# Side-chain replacements in an antibody Fv designed against a DUF551 protein

The target was a DUF551 domain-containing protein from Enterobacterales: MNWTSVKFKMPETTKMISWFIVNTAKGVGVTTYSPLDGFSTTVFIDNSEYHGVEVTHWIPIPPPPAE

The starting binder was an antibody Fv: VH: EVQLVESGGGLVQPGGSLRLSCAASGFTFSSYKMNWVRQAPGKGLEWVGEIGTKLDEYTTHYAESVKGRFTISRDDSKNSLYLQMNSLKTEDTAVYYCARQLTPLEILIGLARYIDPWGQGTTVTVSS VL: DIVMTQTPLSLSVTPGQPASISCKSSQSLLLFKELNLLNWVLQKPGQSPQRLIYEASKRASGVPDRFSGSGSGTDFTLKISRVEAEDVGVYYCMQERSPLTFGQGTKLEIK

Computed backbone of the complex, before any changes:
């Protein structure tokens, strides 16, 4: 899986809210993206919520592991 | 395989102390917020407290019923979670479970389908 | 803390009949209007609790499809379409928004 920089491009989606794996200064986590508002600045890293966090890179959520 | 094994339970008198341990394996222990949950005989499940990761500076939170008496700690190098119980009361009698809280990422990718949150428990009896 | 309230607290059901359990939370369990952090857990007699439903409506591995979950935000329901003898036990709703808190439990018995 390859990181995409937000400086290169944003996610392309028709959904109003989508989850992504994101890289931030606080570490790697997940947050939402919308075409109208961009990435949320609230990011979940592990089990904790961090506010005012800027996303630098993103990856789509992978499908669940096969058994 | 994710495993959580609680130990250290036993019989103790009111006012006494006991230390519980939880050995974790099959996952990156240091990346997970951990919880203690208990169940008194014939009663429901009750959250006792939580401890965050190193990124969260190991911040702890406790249920009001145990605040000031119980201390949660962890040793990430030993994949171990601990519960120090002081000033024990008869109402602390319960089976104690350690629990791994799934991350939002794990929920989003469907891992909750395969993972139970806790071990088999260890029994603490506080009795005169 | 997020308070979870279950109703009923006890349920006696004739085999083959449906059952329904309600769970209400004091705060929304919906993350970003999309992800419900609500689980249903079953504790069978003499056993440790086991996850039945995650994300409000998704069945854990090995859970029969007669179990279904629904709801969002603060109001959630677990339904069993046809109760079987093996379904006896105590059902808890459990939230994972933070911390891990539980409803009071609903004891399911066969009539």

Binder residues carry a VH or VL prefix, target residues carry none, and numbering is sequential along each chain. All structures and binding outcomes here were computed, not measured.

The site included a strand surface bearing W19, V30, T32, T42 and F44, with D46 and N47 in a neighbouring loop. CDR-L1 lay against the aromatic W19 and F44, while CDR-H3 stretched from N47 across F44 and V30 to the target's C-terminal tail. CDR-H1 also met N47, and CDR-H2 reached I45 and Y50. Each mutant was built on, and compared with, the best design so far, called the reference.

## 1. VL L31I

VL L31, in CDR-L1, rested against W19 and F44. Isoleucine was predicted to stabilize the complex, and this mutant became the reference. It touched the same two rings, so its branching may simply have fitted them better. Elsewhere, VH L108 gained contact with I61 and VL K33 with I17, while VH Y114 left E67.

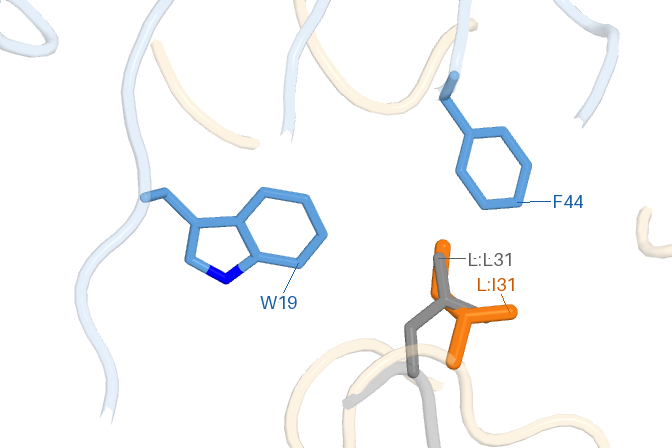
VL L31I, with the old side chain in gray, the new one in orange, and target residues W19 and F44 in blue. Throughout, dashed lines are the polar contacts of just the one model drawn; the discussion ignores those that don't recur across predictions.

## 2. VH P104R

VH P104, in CDR-H3, sat against F44. The predicted effect of arginine was strongly negative, and proline stayed. The mutant could not be placed reliably on the target. A long, charged side chain probably suited this aromatic surface less well than a compact ring.

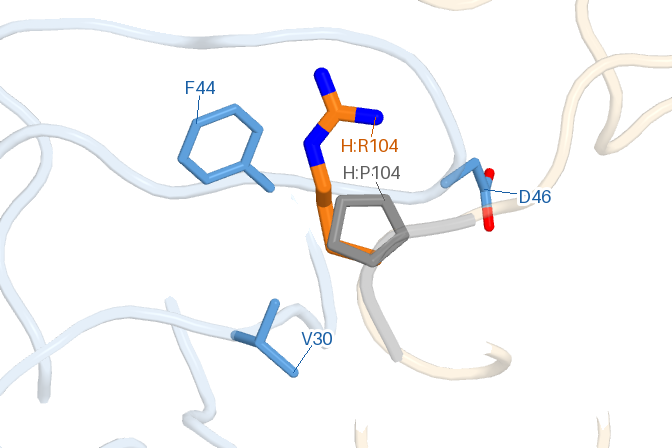
VH P104R beside target residues V30, F44 and D46.

## 3. VH R113K

In the reference, VH R113 of CDR-H3 lay against E67 and formed a salt bridge with it. Lysine made no appreciable difference in silico and was not adopted. The salt bridge survived, suggesting that either positive side chain could serve.

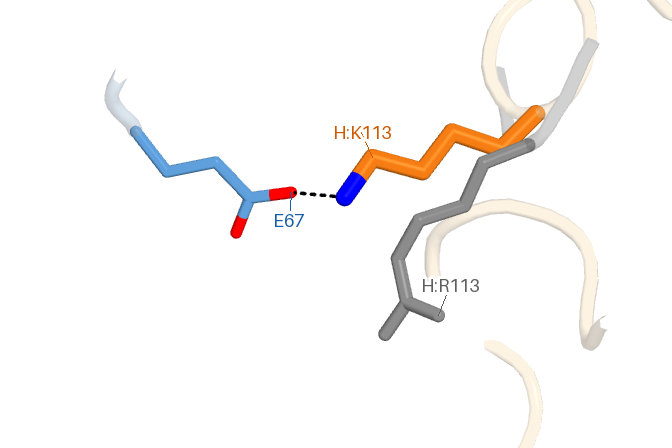
VH R113K with target residue E67.

## 4. VH P104D

Aspartate replaced the CDR-H3 proline that contacted F44. This mutant underperformed the reference by a wide margin in silico and was dropped. Its binding geometry was uncertain, but placing a charge by F44 and losing proline's backbone restraint were both plausible costs.

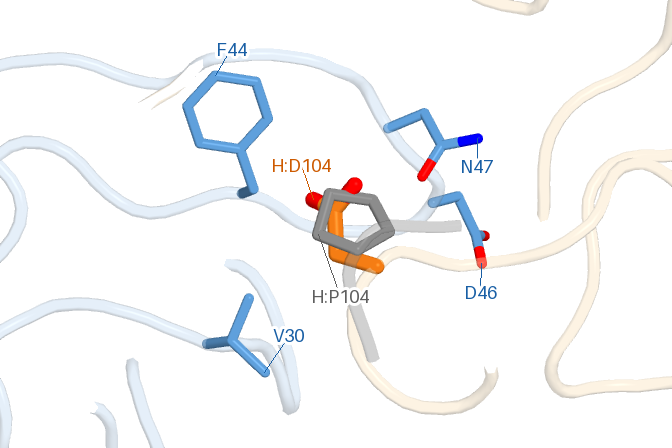
VH P104D among target residues V30, F44, D46 and N47.

## 5. VL F32L

VL F32, in CDR-L1, touched W19, T32, T42 and F44. Leucine had a large positive predicted effect and was carried forward. It kept the same partners, while VL E34 exchanged its hydrogen bond to W19 for packing against I17 and W19. The phenyl ring may have been too bulky to let the loop settle.

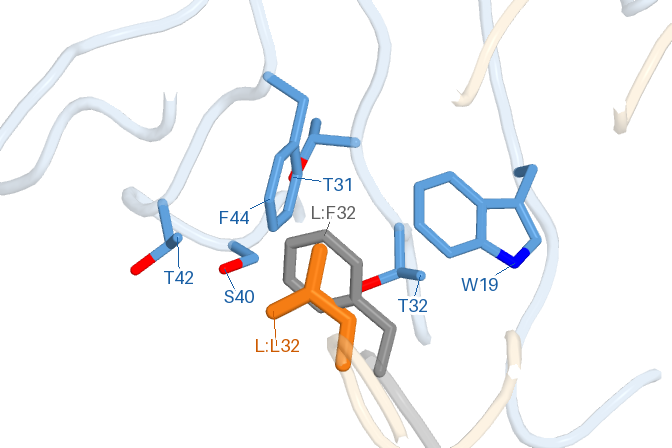
VL F32L with target residues W19, T32, T42 and F44.

## 6. VL I31L + VL A60F

VL I31 contacted W19 and F44, whereas VL A60, in CDR-L2, had no consistent target partner. Together the replacements were predicted to destabilize the complex, and neither was kept. VL L31 reached only F44, and VL F60 found no steady contact. VH K33 also lost its backbone hydrogen bond to N47, and VL K33 left I17. Mutant 1 suggested that the leucine contributed, though a cost from the phenylalanine could not be excluded.

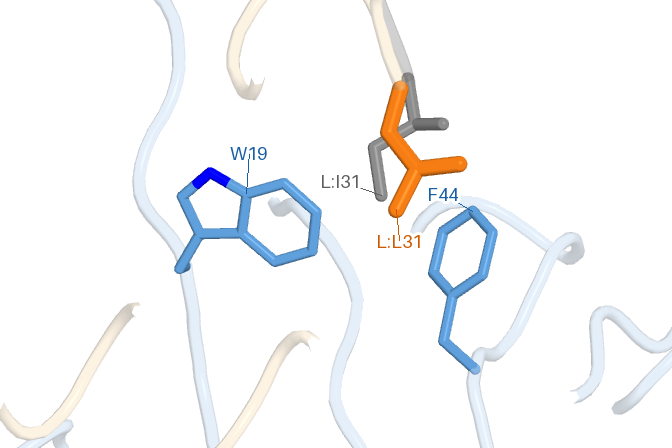
VL I31L beside target residues W19 and F44.

## 7. VH S31N

VH S31, in CDR-H1, only grazed D46. The predicted effect of asparagine was neutral, leaving the reference unchanged. Its contact with D46 was equally marginal, which probably explained the tolerance. VH L55 gained contact with K26, while VL K33 lost I17.

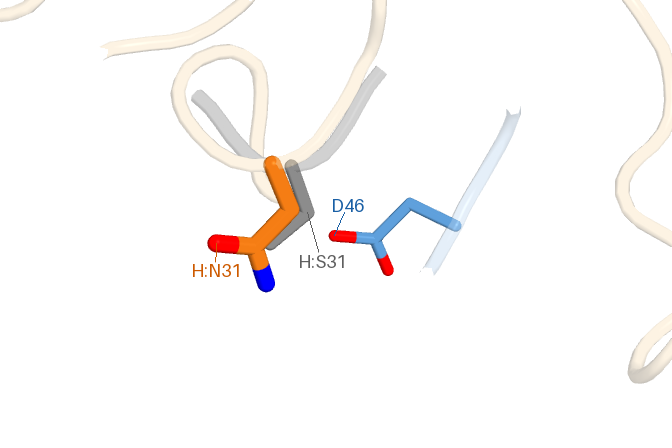
VH S31N near target residue D46.

## 8. VH Q101P

VH Q101, in CDR-H3, made a backbone hydrogen bond to N47. The proline mutant outperformed the reference in silico and took its place. VH P101 only brushed N47, and VH L102 also lost its backbone hydrogen bond there, although VH T103 gained contact with N47. These contacts did not readily explain the gain; proline may have stiffened the loop in a useful shape.

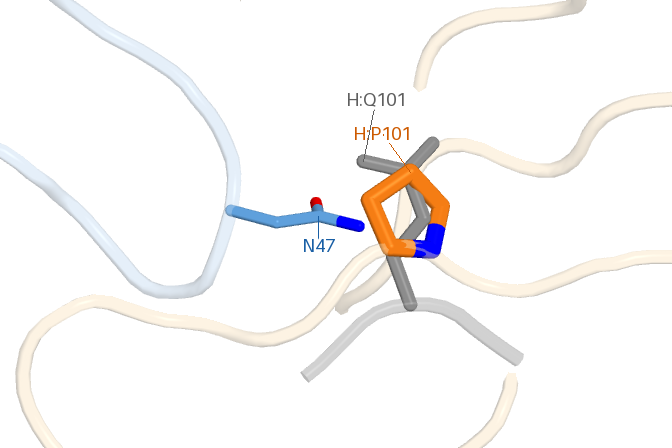
VH Q101P next to target residue N47.

## 9. VH L105V + VL I31L

VH L105, in CDR-H3, lay against I21 and V30, and VL I31 now touched F44 alone. The pair was predicted to destabilize the complex severely and was discarded. No dependable bound structure emerged. Valine may have been too short for the hydrophobic patch, but its effect could not be separated from that of the VL leucine, already disfavored in mutant 1.

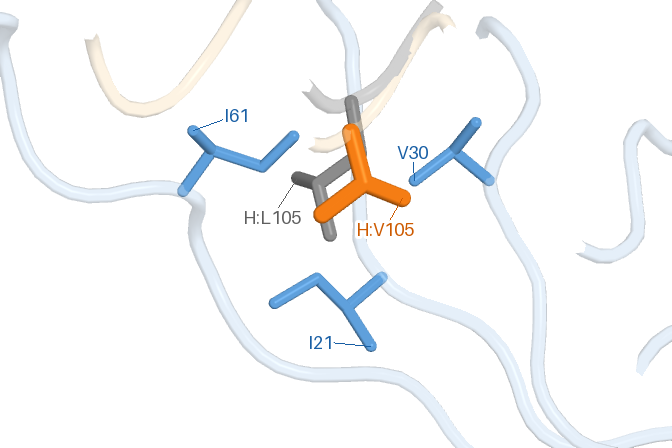
VH L105V with target residues I21, V30 and I61.

## 10. VH S31G

VH S31 made glancing contact with D46 and N47. Glycine performed about as well in silico, and serine was retained. The light contacts persisted, and VH P101 gained a backbone hydrogen bond to N47. The serine side chain apparently contributed little in this background.

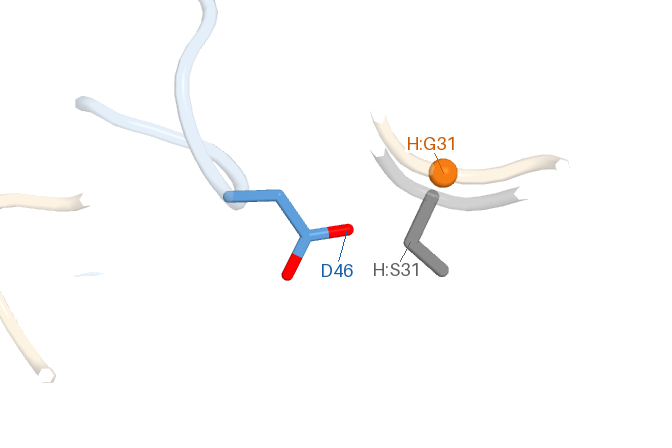
VH S31G beside target residue D46.

## 11. VL E34I

VL E34, in CDR-L1, leaned on I17 and W19. With isoleucine the predicted effect was strongly negative, so glutamate stayed. Both contacts remained and offered no explanation. Glutamate's charge or flexibility may have mattered, despite its hydrophobic neighbours.

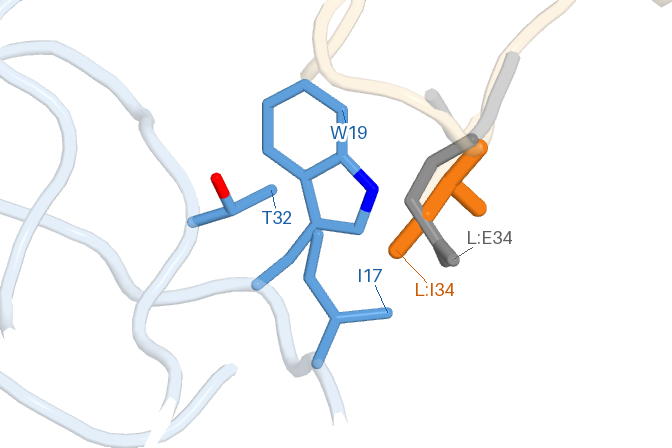
VL E34I with target residues I17, W19 and T32.

## 12. VH P104K

Lysine was placed at VH 104, where proline still met F44. It was predicted to destabilize the complex greatly and was not kept. Lysine did contact F44, while VH P101 gained a backbone hydrogen bond to N47 and VL L32 reached S40. Taken with arginine and aspartate, this suggested a need for proline's rigidity, its nonpolar character, or both.

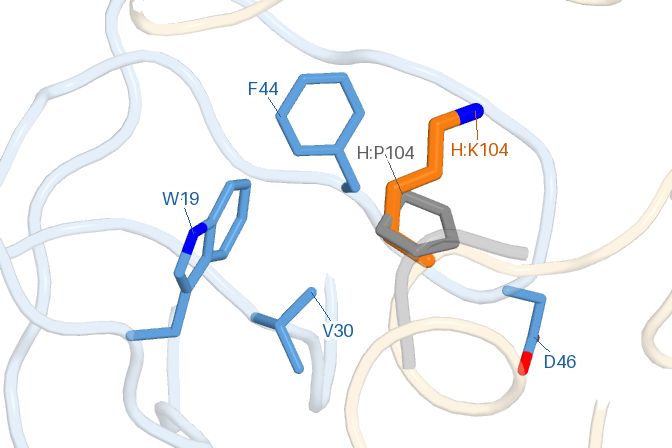
VH P104K among target residues W19, V30, F44 and D46.

## 13. VL L35F

VL L35, in CDR-L1, rested on W19. The phenylalanine mutant markedly underperformed in silico, and the reference stood. The new ring still touched W19, and VH P101 gained packing against N47. The contacts did not reveal the cost, but a larger, flat side chain may have fitted poorly beside the tryptophan.

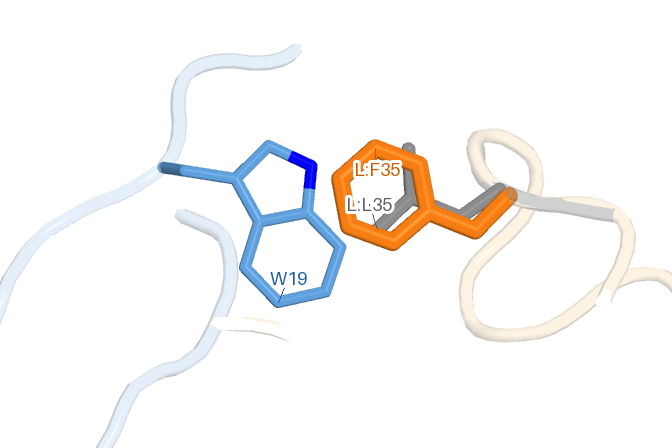
VL L35F next to target residue W19.

## 14. VL L32F

This replacement restored the starting residue where VL L32 touched W19, T32, T42 and F44. Its predicted effect was large and negative, so leucine remained. Phenylalanine kept those partners, while VL E34 regained its hydrogen bond to W19 and lost I17. This mirrored mutant 5, suggesting that the hydrogen bond could not make up for a poorer fit.

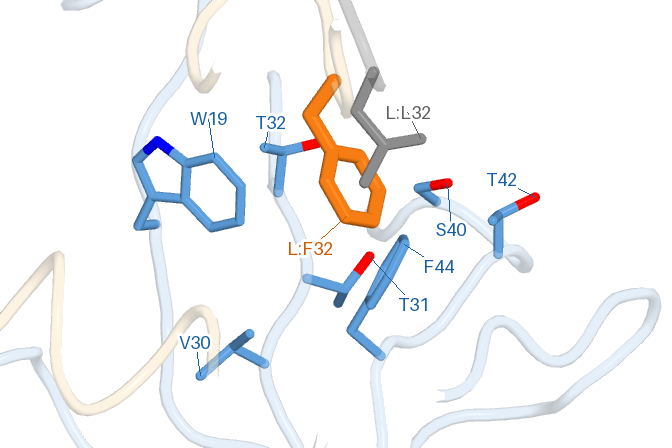
VL L32F with target residues W19, T32, T42 and F44.

## 15. VL E34Y

Tyrosine replaced the VL glutamate lying against I17 and W19. The complex was predicted to be strongly destabilized, and the mutant was set aside. VL Y34 touched W19 but not I17, and VH P101 gained a backbone hydrogen bond to N47. Because isoleucine had kept I17 and also fared poorly, loss of the carboxylate was the likelier common cause.

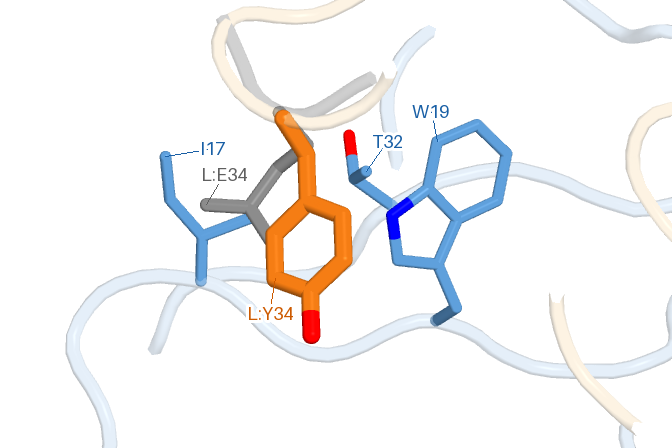
VL E34Y beside target residues I17, W19 and T32.

## 16. VH I109T

VH I109, in CDR-H3, skimmed I61, P62, P64 and P65. Threonine left predicted stability essentially unchanged and was not carried forward. It stayed in faint contact with all but P65. This position was probably too loosely engaged to require a hydrophobic side chain.

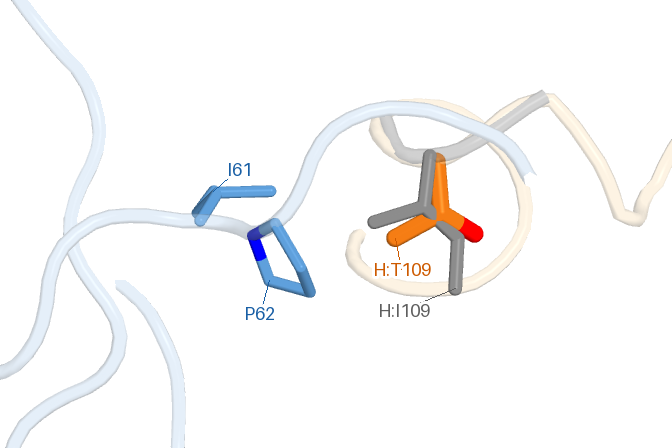
VH I109T near target residues I61 and P62.

## 17. VH T103S + VL L32Q

VH T103, in CDR-H3, contacted D46 and N47, while VL L32 touched W19, T32, T42 and F44. The double mutant outperformed the reference in silico and succeeded it. Both new residues kept those partners, and VL Q32 added hydrogen bonds to T32 and S40. Further hydrogen bonds joined VH S31 to D46, VH K33 to the backbone of N47, and the VH P101 backbone to N47. Glutamine plausibly suited a spot lined with both rings and hydroxyls, and serine may have eased the approach to the target loop. Neither was tested alone, so the credit belonged to the pair.

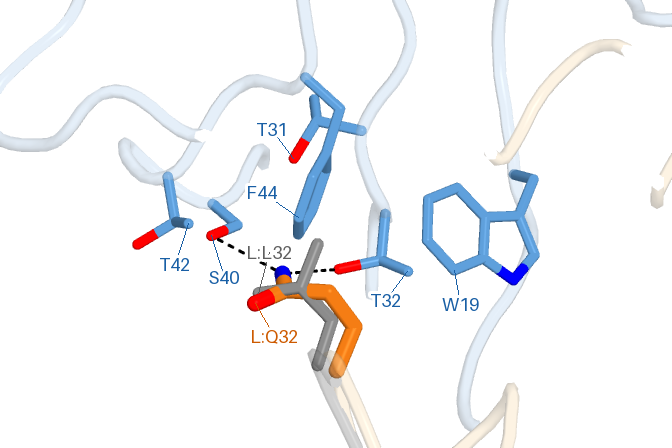
VL L32Q among target residues W19, T32, S40, T42 and F44.

## 18. VH S31I

VH S31 now formed a hydrogen bond with D46. Isoleucine had a negative predicted effect and was not adopted. It lay against D46 without that bond, and VH L55 lost contact with K26. Asparagine and glycine had been tolerated before the bond appeared, so the cost may have come from losing it or from setting a nonpolar group against a carboxylate.

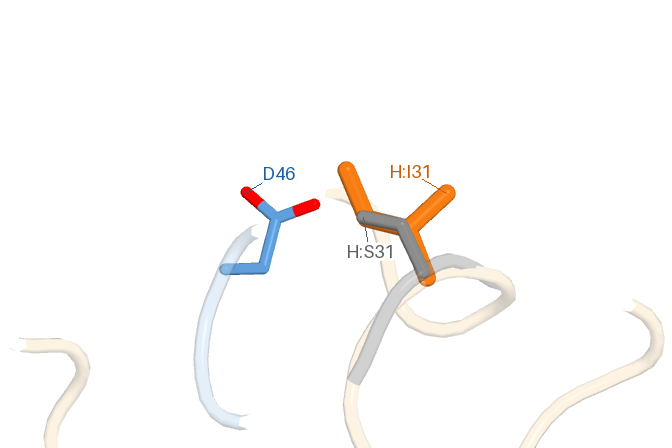
VH S31I next to target residue D46.

## The best design

Mutant 17 ranked highest and far outperformed the starting Fv in silico. It carried VH Q101P + VH T103S + VL L31I + VL F32Q.

Its sequence was: VH: EVQLVESGGGLVQPGGSLRLSCAASGFTFSSYKMNWVRQAPGKGLEWVGEIGTKLDEYTTHYAESVKGRFTISRDDSKNSLYLQMNSLKTEDTAVYYCARPLSPLEILIGLARYIDPWGQGTTVTVSS VL: DIVMTQTPLSLSVTPGQPASISCKSSQSLLIQKELNLLNWVLQKPGQSPQRLIYEASKRASGVPDRFSGSGSGTDFTLKISRVEAEDVGVYYCMQERSPLTFGQGTKLEIK

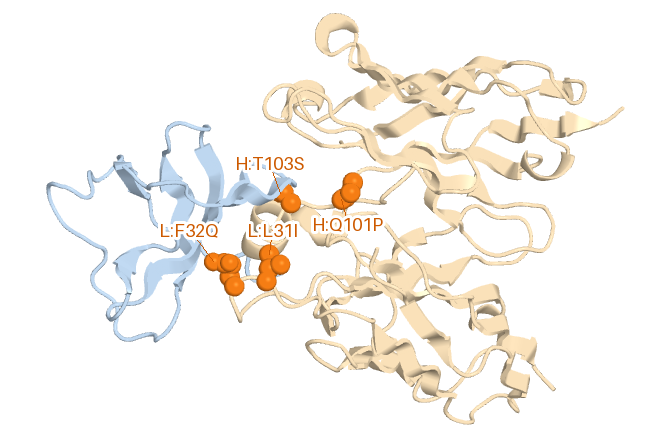
The whole final complex, with the target in pale blue, the binder in pale orange, and side chains that differ from the start as orange spheres.

## What the target wanted from a binder

Around W19 and F44, the predictions favored moderately sized CDR-L1 side chains: isoleucine at VL 31, glutamate at VL 34 and leucine at VL 35. At VL 32 they preferred leucine to phenylalanine. Glutamine, hydrogen bonded to T32 and S40, did better still when paired with serine at VH 103.

In CDR-H3, they favored proline at VH 101 beside N47 and at VH 104 against F44. The best design also kept VH L105 against V30 and I61, although that leucine was never replaced alone. Facing D46, a small or polar residue suited VH 31, with serine supplying a hydrogen bond. VH 109 accepted threonine, and VH 113 accepted lysine.

The predictions argued against aromatic rings at VL 32, 34 and 35, giving up the glutamate at VL 34, either charge at VH 104, and a branched hydrophobic side chain at VH 31.